Scientist: The target is signal peptidase I from Mesomycoplasma conjunctivae, possibly just one domain: MSPTLQDKQILLAQKNIGNIKRNDIVIFDFNNQVFIKRVVALPRDLVQIDAEGKIFINNLFFKQSNNSFFFNSSWVIPDKSFFALGDNLDQSLDSRQLGTFLLKTIRLKIER

The starting antibody Fv, with heavy (HC) and light (LC) chains, is: VH: QVQLVQSGAEVKKPGSSVKVSCKASGYTKNTNSVHWVRQAPGQGLEWMGWIMQVNGRTQYNEKFKGRVTITADKSTSTAYMELSSLRSEDTAVYYCARFELGHEYWGQGTTVTVSS VL: DIQMTQSPSSLSASVGDRVTITCKASQNIGYALAWYQQKPGKAPKSLISSASYRLSGVPSRFSGSGSGTDFTLTISSLQPEDFATYFCQQNEDEPFTFGQGTKVEIK

Predicted complex (target, then binder):
């Protein structure tokens, strides 16, 4: 791990805790583990997975999922929370299984 | 099938307001969203704002500086866009678009003419 | 606001030609890009969502590609019914801005 990258990530997290946007990649804590996932939805957003595994964020198509376990699922994101997905949907443990995460648990935001 | 029918053409004076309606016929769900988009004569498309039906959340294009208000009436399956303090540059065709689980429905457009 | 720049602003092509329209975003929008077709006097019609997902009922000659800031709509074999203006739109962050449009004329 590069020291320069780690220092930059810490500075961004300090500046951006109140400025998390959809599609940011964040590093956060859950159940004493560190997760790196993409924020796909924020408070009051709607996430849906249809009968064919298509994922919609606020009714706009986002990505196709092949994991039928989550077909026909829907979430409205509560306050102070976010919904996150791994970029490889078929190999990711994320909000589809774990539910929403708390915004206060975000350590860092990775610049795109 | 869902059909979106918008209110008829309007001619307005500068400084007044217009309220365009967009009624969905057929079955609709409360998880849809409605966007409003306008197009001035000979110009491109301009996003005005949207409403998400499940919780009434709205977002507006700041270009309009609070002149636009988007609402929805679930009991009549009708969305509304109101634009106040009209100017001649607000002359355009106004479209509603409903998004619902991979389906996208557009109204026929409503011409609003603001004559000085 | 995220600015979307399309090119070219217009083009003329013959039936059967391969047509390519580009769209550039002023910042990284990931895959959050849609393509629309609009014929004169009609509402826009969505063709492509999420950069490359072709919507149901859209002919297979339409394809989208790209990510980040650079996106392309391709019509592999232009048909007479493809005479229209094409718009890209980003949906990464509000306001969901459109490109200026590309008018495609059939020779």
């Amino acid at each position: 791990m590069s020291p320069t990258l780690q220092d930059k990530q810490i500075l961004l997290a300090q500046k951006n805790i109140g400025n998390i946007k959809r599609n940011d990649i964040v590093i956060f804590d859950f159940n004493n583990q560190v997760f790196i996932k993409r924020v796909v939805a924020l408070p009051r957003d709607l996430v849906q997975i249809d009968a064919e595994g298509k994922i919609f964020i606020n009714n706009l198509f986002f990505k196709q999922s092949n994991n039928s376990f989550f077909f026909n699922s829907s979430w409205v994101i509560p306050d102070k929370s976010f919904f996150a997905l791994g970029d490889n949907l078929d190999q990711s443990l994320d909000s589809r299984q774990l539910g929403t995460f708390l915004l206060k648990t975000i350590r860092l935001k990775i610049e795109r | 099938q869902v059909q979106l029918v918008q209110s008829g053409a309007e001619v307005k004076k500068p400084g007044s307001s217009v309220k365009v309606s967009c009624k969905a016929s057929g079955y609709t769900k409360n998880t849809n969203s409605v966007h409003w988009v306008r197009q001035a004569p000979g110009q491109g498309l301009e996003w005005m704002g949207w409403i998400m039906q499940v919780n009434g959340r709205t977002q507006y294009n700041e270009k309009f500086k609070g002149r636009v208000t988007i609402t929805a009436d679930k009991s009549t399956s009708t969305a509304y866009m109101e634009l106040s303090s009209l100017r001649s540059e607000d002359t355009a065709v106004y479209y509603c678009a409903r998004f619902e689980l991979g389906h996208e429905y557009w109204g026929q457009g409503t011409t609003v003419t603001v004559s000085s | 606001d995220i600015q979307m720049t399309q090119s070219p602003s217009s083009l003329s092509a013959s039936v059967g030609d391969r047509v390519t329209i580009t769209c550039k975003a002023s910042q990284n929008i990931g895959y959050a890009l849609a393509w629309y077709q609009q014929k004169p006097g009609k509402a826009p019609k969505s063709l492509i969502s999420s950069a490359s997902y072709r919507l149901s009922g859209v002919p297979s000659r339409f394809s989208g590609s790209g990510s980040g800031t650079d996106f392309t709509l391709t019509i592999s074999s232009l048909q007479p019914e493809d005479f229209a203006t094409y718009f890209c739109q980003q949906n990464e962050d509000e306001p969901f801005t459109f490109g200026q449009g590309t008018k495609v004329e059939i020779k």

Where does it sit?

Colleague: Mainly on the target's Asn58–Asn59 loop and neighbouring strands, including Leu60, Phe61 and Phe62, with Arg22, Arg44 and Asp45 nearby. Numbering is sequential along each chain. All structures and outcomes here are computed, and none has been tested experimentally. Each trial modifies the running best, and only predicted gains carry forward.

Scientist: Take HC Ser33Arg + Phe99Pro with LC Ser50Ala + Asn91Arg. Ser33 hydrogen-bonds to target Asn59, Phe99 and Asn91 lie against target Leu60, and Ser50 contacts target Phe61 and Phe62.

Colleague: That brings a large predicted loss, with no reliable placement. The arginines may crowd the site, but the four substitutions cannot be separated.

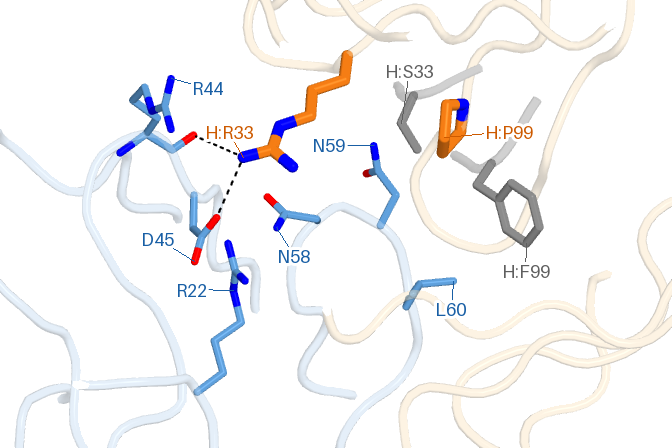
HC Ser33Arg + Phe99Pro near target Asn59 and Leu60, with old side chains gray, new ones orange and target residues blue. The close-ups each come from a single predicted structure, whose polar contacts are dashed; the text counts only contacts that most of the models share.

Scientist: What about HC Leu101Val + LC Tyr53Met? Leu101 rests on target Gln48 and Phe56, Tyr53 on target Lys54 and Phe61.

Colleague: Predicted binding is sharply reduced and the pose is uncertain. Valine is shorter and methionine lacks a ring, so either might weaken the packing.

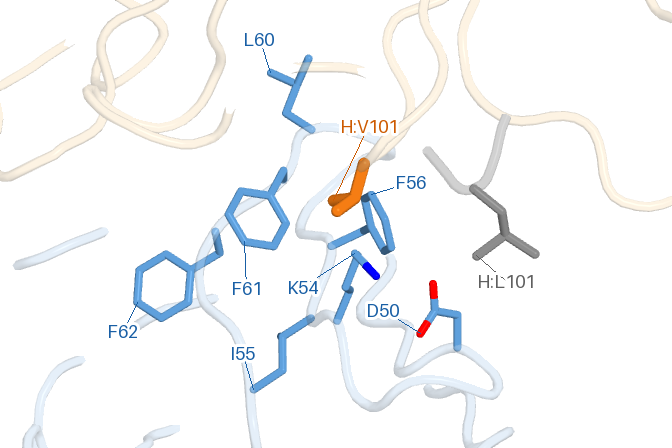
HC Leu101Val, overlaid on the earlier pose, near target Phe56 and Leu60.

Scientist: And HC Val54Gln + LC Gly30Gln? Val54 meets target Val76, while Gly30 grazes target Arg112.

Colleague: A large predicted loss, without a dependable pose. Glutamine may suit the valine contact poorly, though neither substitution is isolated.

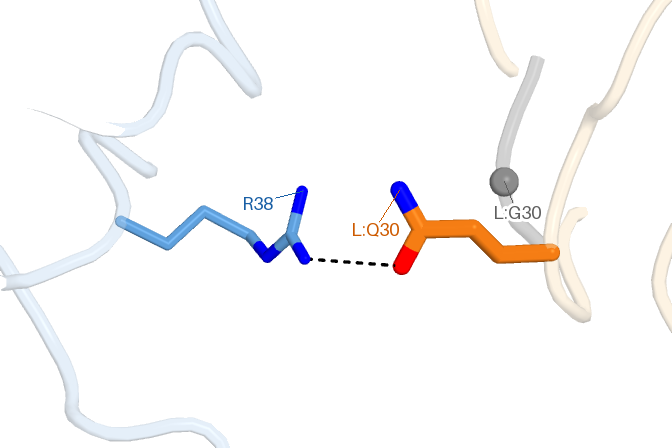
LC Gly30Gln with target Arg38.

Scientist: HC Met52 nestles against target Asp45, Leu46 and Asn58. How does Met52Arg fare?

Colleague: Predicted binding falls steeply, and no convincing complex emerges. Despite the nearby aspartate, this spot probably favors nonpolar packing over a charge that is costly to bury.

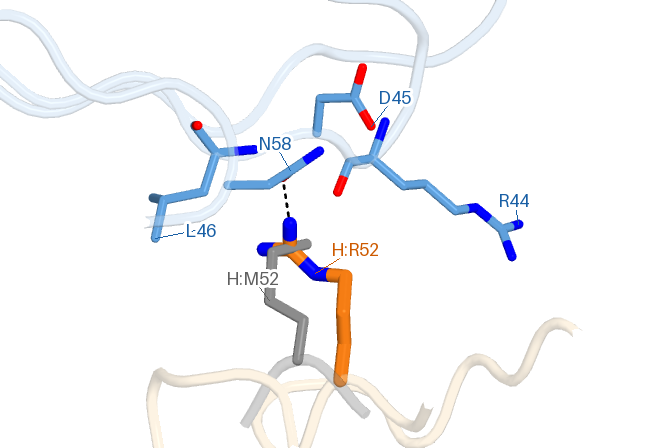
HC Met52Arg beside target Asp45, Leu46 and Asn58.

Scientist: Consider HC Thr31Leu + Ser33His + Phe99Gln with LC Asn91Phe. Thr31 hydrogen-bonds to target Gln48 and, through backbone, Asn59. Ser33 also bonds to Asn59, and the other two touch target Leu60.

Colleague: The predicted loss is large, the placement unresolved. Removing two small hydroxyl residues could disrupt those bonds, but the other substitutions may contribute.

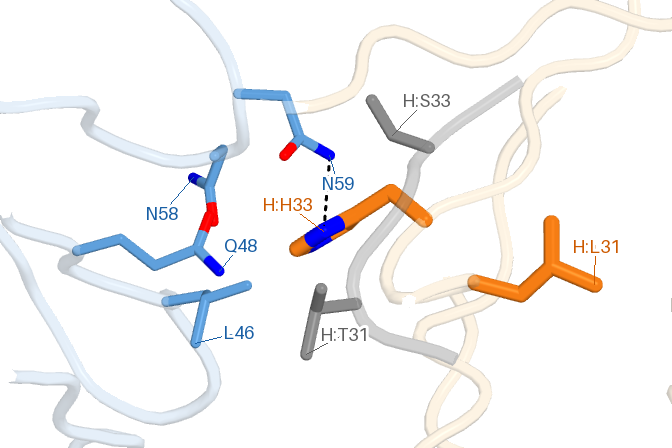
HC Ser33His + Thr31Leu near target Gln48 and Asn59.

Scientist: Now HC Arg57Tyr with LC Ile29Val + Gly30Tyr + Glu92Tyr. Arg57 salt-bridges to target Asp45, lies against Arg44 and sits near Arg22. Ile29 has no steady contact, and Gly30 grazes target Arg112. Glu92 hydrogen-bonds to target Asn23 and salt-bridges to Arg112.

Colleague: A predicted gain, making this the running best. Tyr57 rests on target Arg44, Tyr30 and Tyr92 rest on Asn23, and Val29 stays uninvolved. Both salt bridges go. HC Leu101 and Gly102 gain backbone bonds with target Asn59 and HC Thr31 reaches Leu46, while HC Ser33 and Asn55 each lose a backbone bond and Val54 leaves target Val76. Aromatic packing and less repulsion from Arg22 may help, but the credit belongs to the set.

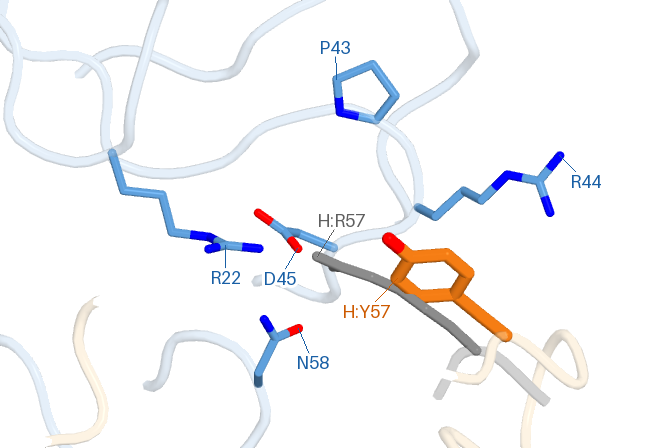
HC Arg57Tyr among target Arg22, Arg44 and Asp45.

Scientist: HC Ser33 still hydrogen-bonds to target Asn59. What does Ser33Ala do?

Colleague: Predicted binding is greatly reduced, with no trustworthy pose. Only a hydroxyl is removed, which suggests that its bond anchors the loop.

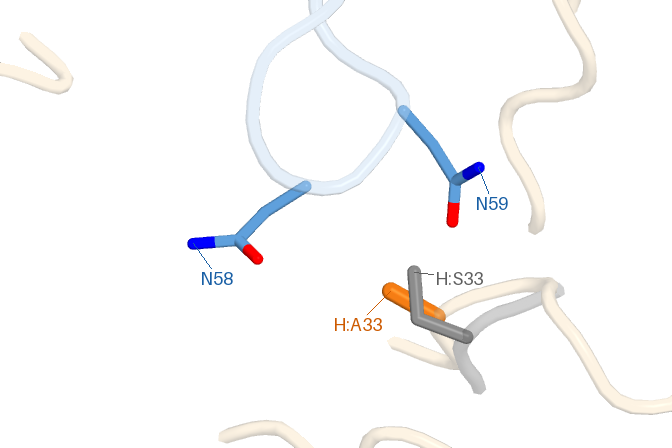
HC Ser33Ala beside target Asn58 and Asn59.

Scientist: How about HC Asn55Phe + LC Asn91Glu? Asn55 bonds to the backbone of target Arg44, and Asn91 touches target Leu60.

Colleague: A large predicted loss, leaving the docking uncertain. Phenylalanine cannot make that hydrogen bond, and glutamate puts charge beside a leucine, so either could be responsible.

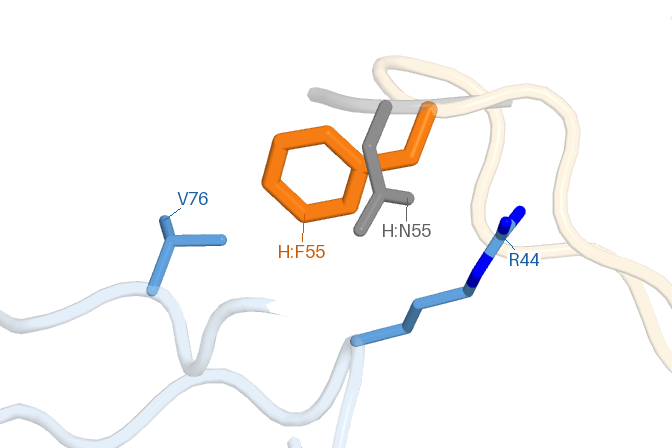
HC Asn55Phe near target Arg44 and Val76.

Scientist: And HC Gly102Tyr + LC Tyr30Arg? Gly102 shares a backbone-to-backbone bond with target Asn59, and Tyr30 covers target Asn23.

Colleague: Predicted binding drops heavily, with no settled pose. Tyrosine might crowd the backbone contact, or arginine might be repelled by the target's nearby arginines.

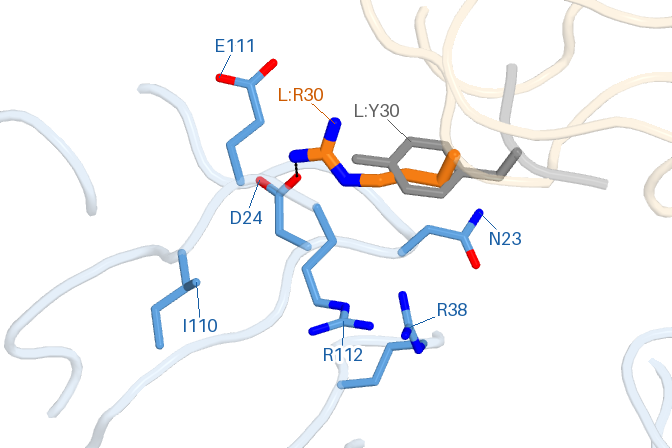
LC Tyr30Arg near target Asn23, Arg38 and Arg112.

Scientist: Take HC Asn32Ile + Phe99Thr with LC Ser50Asn + Tyr53Val. Asn32 brushes target Asn59, while Phe99 makes a backbone bond to it and touches Leu60. Ser50 bonds to target Phe61's backbone, and Tyr53 lies on that residue and Lys54.

Colleague: The predicted loss is large, and the complex cannot be placed reliably. Disturbed packing around Phe61 is one possibility among several.

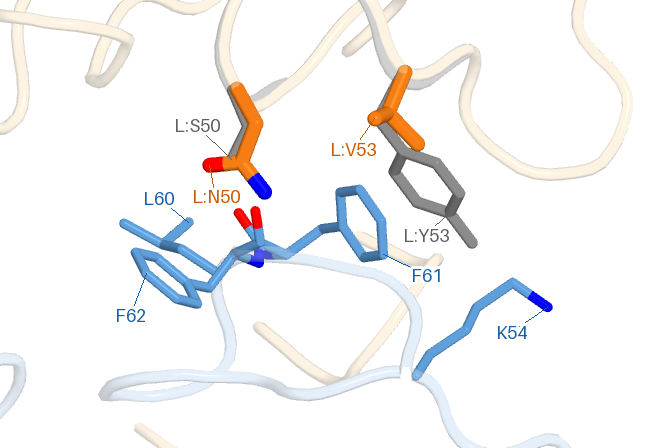
LC Ser50Asn + Tyr53Val, overlaid on the earlier pose, near target Lys54 and Phe61.

Scientist: What of HC Phe99Asn + LC Ser49Ala? Phe99 contacts target Asn59 and Leu60, and Ser49, in the framework, skims target Phe61.

Colleague: Predicted binding is essentially unchanged, so the running best stays. Asn99 lies against target Asn59 and bonds to its backbone, while Ala49 makes no steady contact. The polar contact may offset the lost Leu60 packing, so the ring seems dispensable.

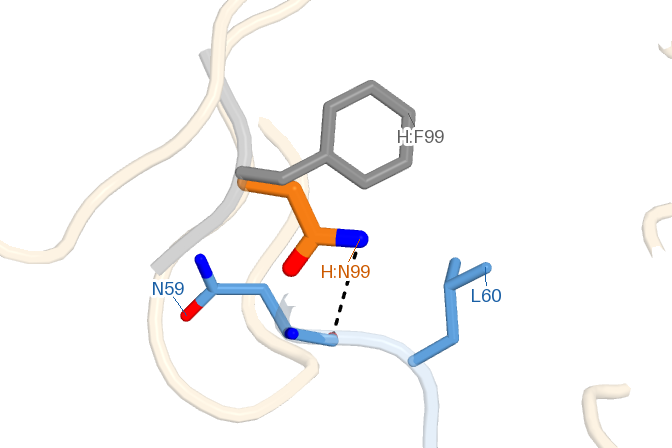
HC Phe99Asn beside target Asn59 and Leu60.

Scientist: LC Asn91 touches target Leu60. What happens with Asn91His?

Colleague: Predicted binding is improved, and this becomes the running best. His91 keeps that contact. HC Ser33 regains its backbone bond to target Asn59, while HC Leu101 and Gly102 lose theirs. A compact polar ring may fit Leu60 better. Arginine, phenylalanine and glutamate appeared only alongside other substitutions, so they compare poorly as evidence.

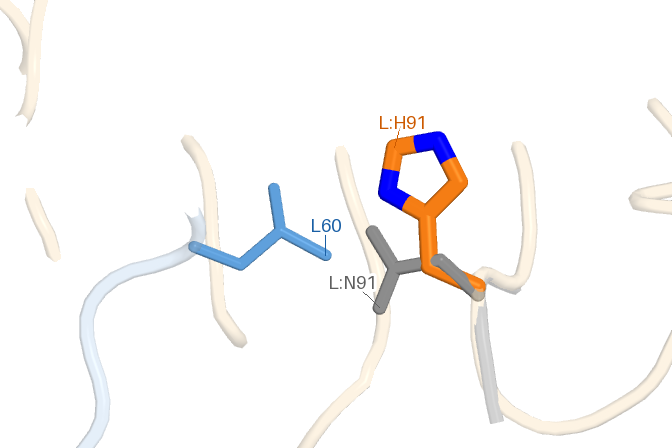
LC Asn91His beside target Leu60.

Scientist: Consider HC Thr31Met + LC Tyr31Val. The threonine bonds to target Gln48 and Asn59, and the tyrosine rests on target Phe62.

Colleague: That gives a large predicted loss and no credible pose. A hydroxyl and an aromatic contact disappear together, and either may matter.

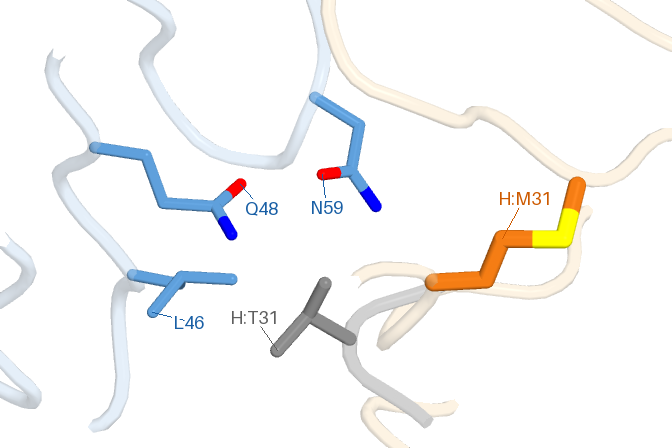
HC Thr31Met near target Leu46, Gln48 and Asn59.

Scientist: HC Glu100 only brushes target Asn59. And Glu100Asp?

Colleague: Predicted binding is reduced. Asp100 brushes the same residue, so the contacts do not explain it.

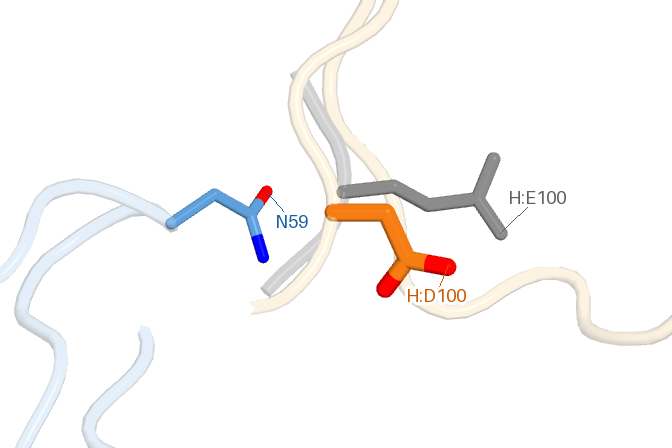
HC Glu100Asp near target Asn59.

Scientist: How does HC Met52Arg fare on this running best, where Met52 touches target Leu46 and Asn58?

Colleague: It is a large predicted loss, with the pose undetermined. Charge against Leu46 remains a plausible cause.

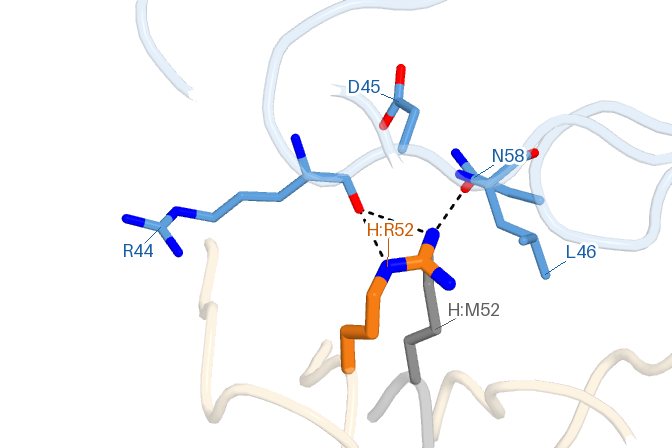
HC Met52Arg near target Leu46 and Asn58.

Scientist: What about LC Tyr30Phe + Glu94Tyr? Tyr30 covers target Asn23. Glu94, initially salt-bridged to target Arg22, now has no steady partner.

Colleague: A predicted gain, and the pair joins the running best. Phe30 still covers Asn23, and Tyr94 lightly touches Arg22. HC Phe99, Leu101 and Gly102 recover backbone bonds with target Asn59, while HC Ser33 loses its own. Position 30 apparently needs no hydroxyl, and shedding an unpaired charge may help, though neither substitution is isolated.

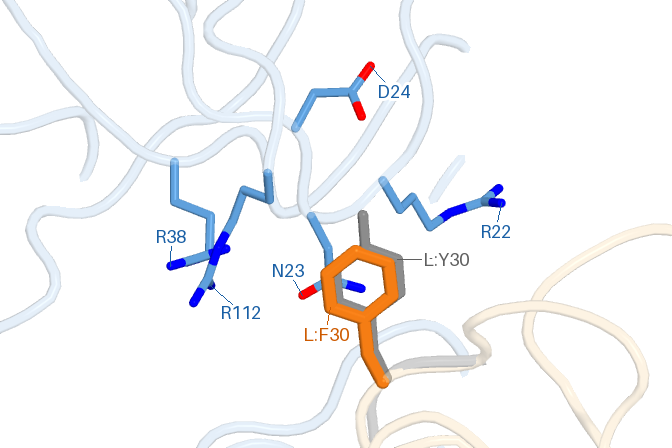
LC Tyr30Phe near target Arg22, Asn23 and Arg112.

Scientist: And HC Met52Arg + Phe99Tyr? Met52 contacts target Asp45, Leu46 and Asn58, and Phe99 contacts target Asn59 and Leu60.

Colleague: Predicted binding is far weaker, without a secure placement. Arg52 alone was enough for that earlier, so this says little about Tyr99.

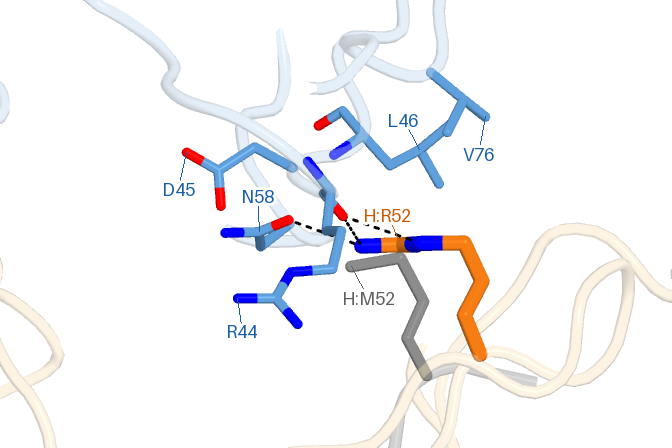
HC Met52Arg with target Asp45, Leu46 and Asn58.

Scientist: Then HC Met52Arg alone, from those same contacts?

Colleague: Again a large predicted loss and no reliable pose. The substitutions gained elsewhere do not appear to make room for arginine here.

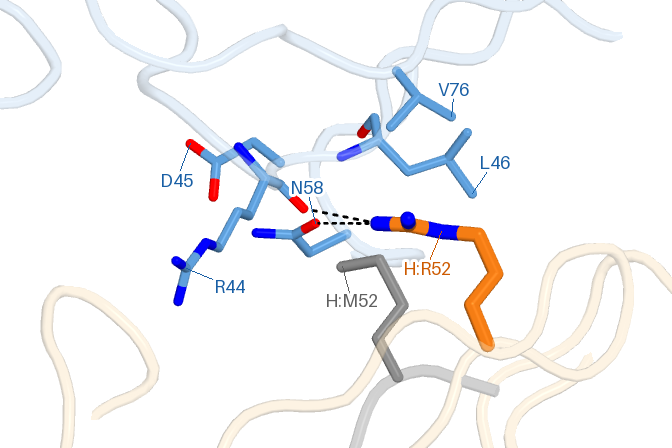
HC Met52Arg among target Arg44, Asp45, Leu46 and Asn58.

Scientist: Which design is best overall?

Colleague: The one carrying HC Arg57Tyr with LC Ile29Val + Gly30Phe + Asn91His + Glu92Tyr + Glu94Tyr. Its interface is confidently modelled, and predicted binding is greatly improved over the start.

Its sequence is: VH: QVQLVQSGAEVKKPGSSVKVSCKASGYTKNTNSVHWVRQAPGQGLEWMGWIMQVNGYTQYNEKFKGRVTITADKSTSTAYMELSSLRSEDTAVYYCARFELGHEYWGQGTTVTVSS VL: DIQMTQSPSSLSASVGDRVTITCKASQNVFYALAWYQQKPGKAPKSLISSASYRLSGVPSRFSGSGSGTDFTLTISSLQPEDFATYFCQQHYDYPFTFGQGTKVEIK

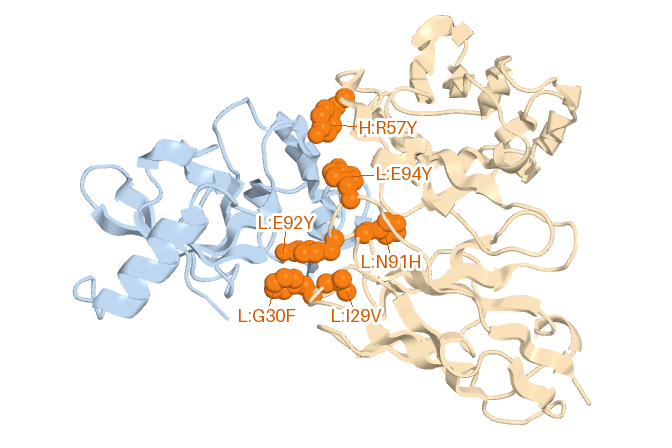
The final complex, target pale blue and binder pale orange, with side chains that differ from the start as orange spheres.

Scientist: So what does this target want?

Colleague: The predictions favor hydrogen bonds around target Asn59, from the hydroxyl of HC Ser33 and backbone contacts at HC Thr31, Phe99, Leu101 and Gly102. They favor nonpolar HC Met52 against target Leu46 and Asn58, with HC Trp50 alongside, and LC His91 against target Leu60.

From combined substitutions, they more tentatively favor aromatics at HC 57 against target Arg44, LC 30 against Asn23, LC 53 against Phe61 and LC 31 against Phe62. Likewise, they favor keeping HC Thr31 and Asn55 as polar partners for target Gln48 and the Arg44 backbone.

The clearest things to avoid are arginine at HC 52, removing the hydroxyl at HC 33 and shortening HC Glu100 to aspartate. Several starting salt bridges appear expendable, so a charge-matched neighbour is not reason enough to add a charged side chain.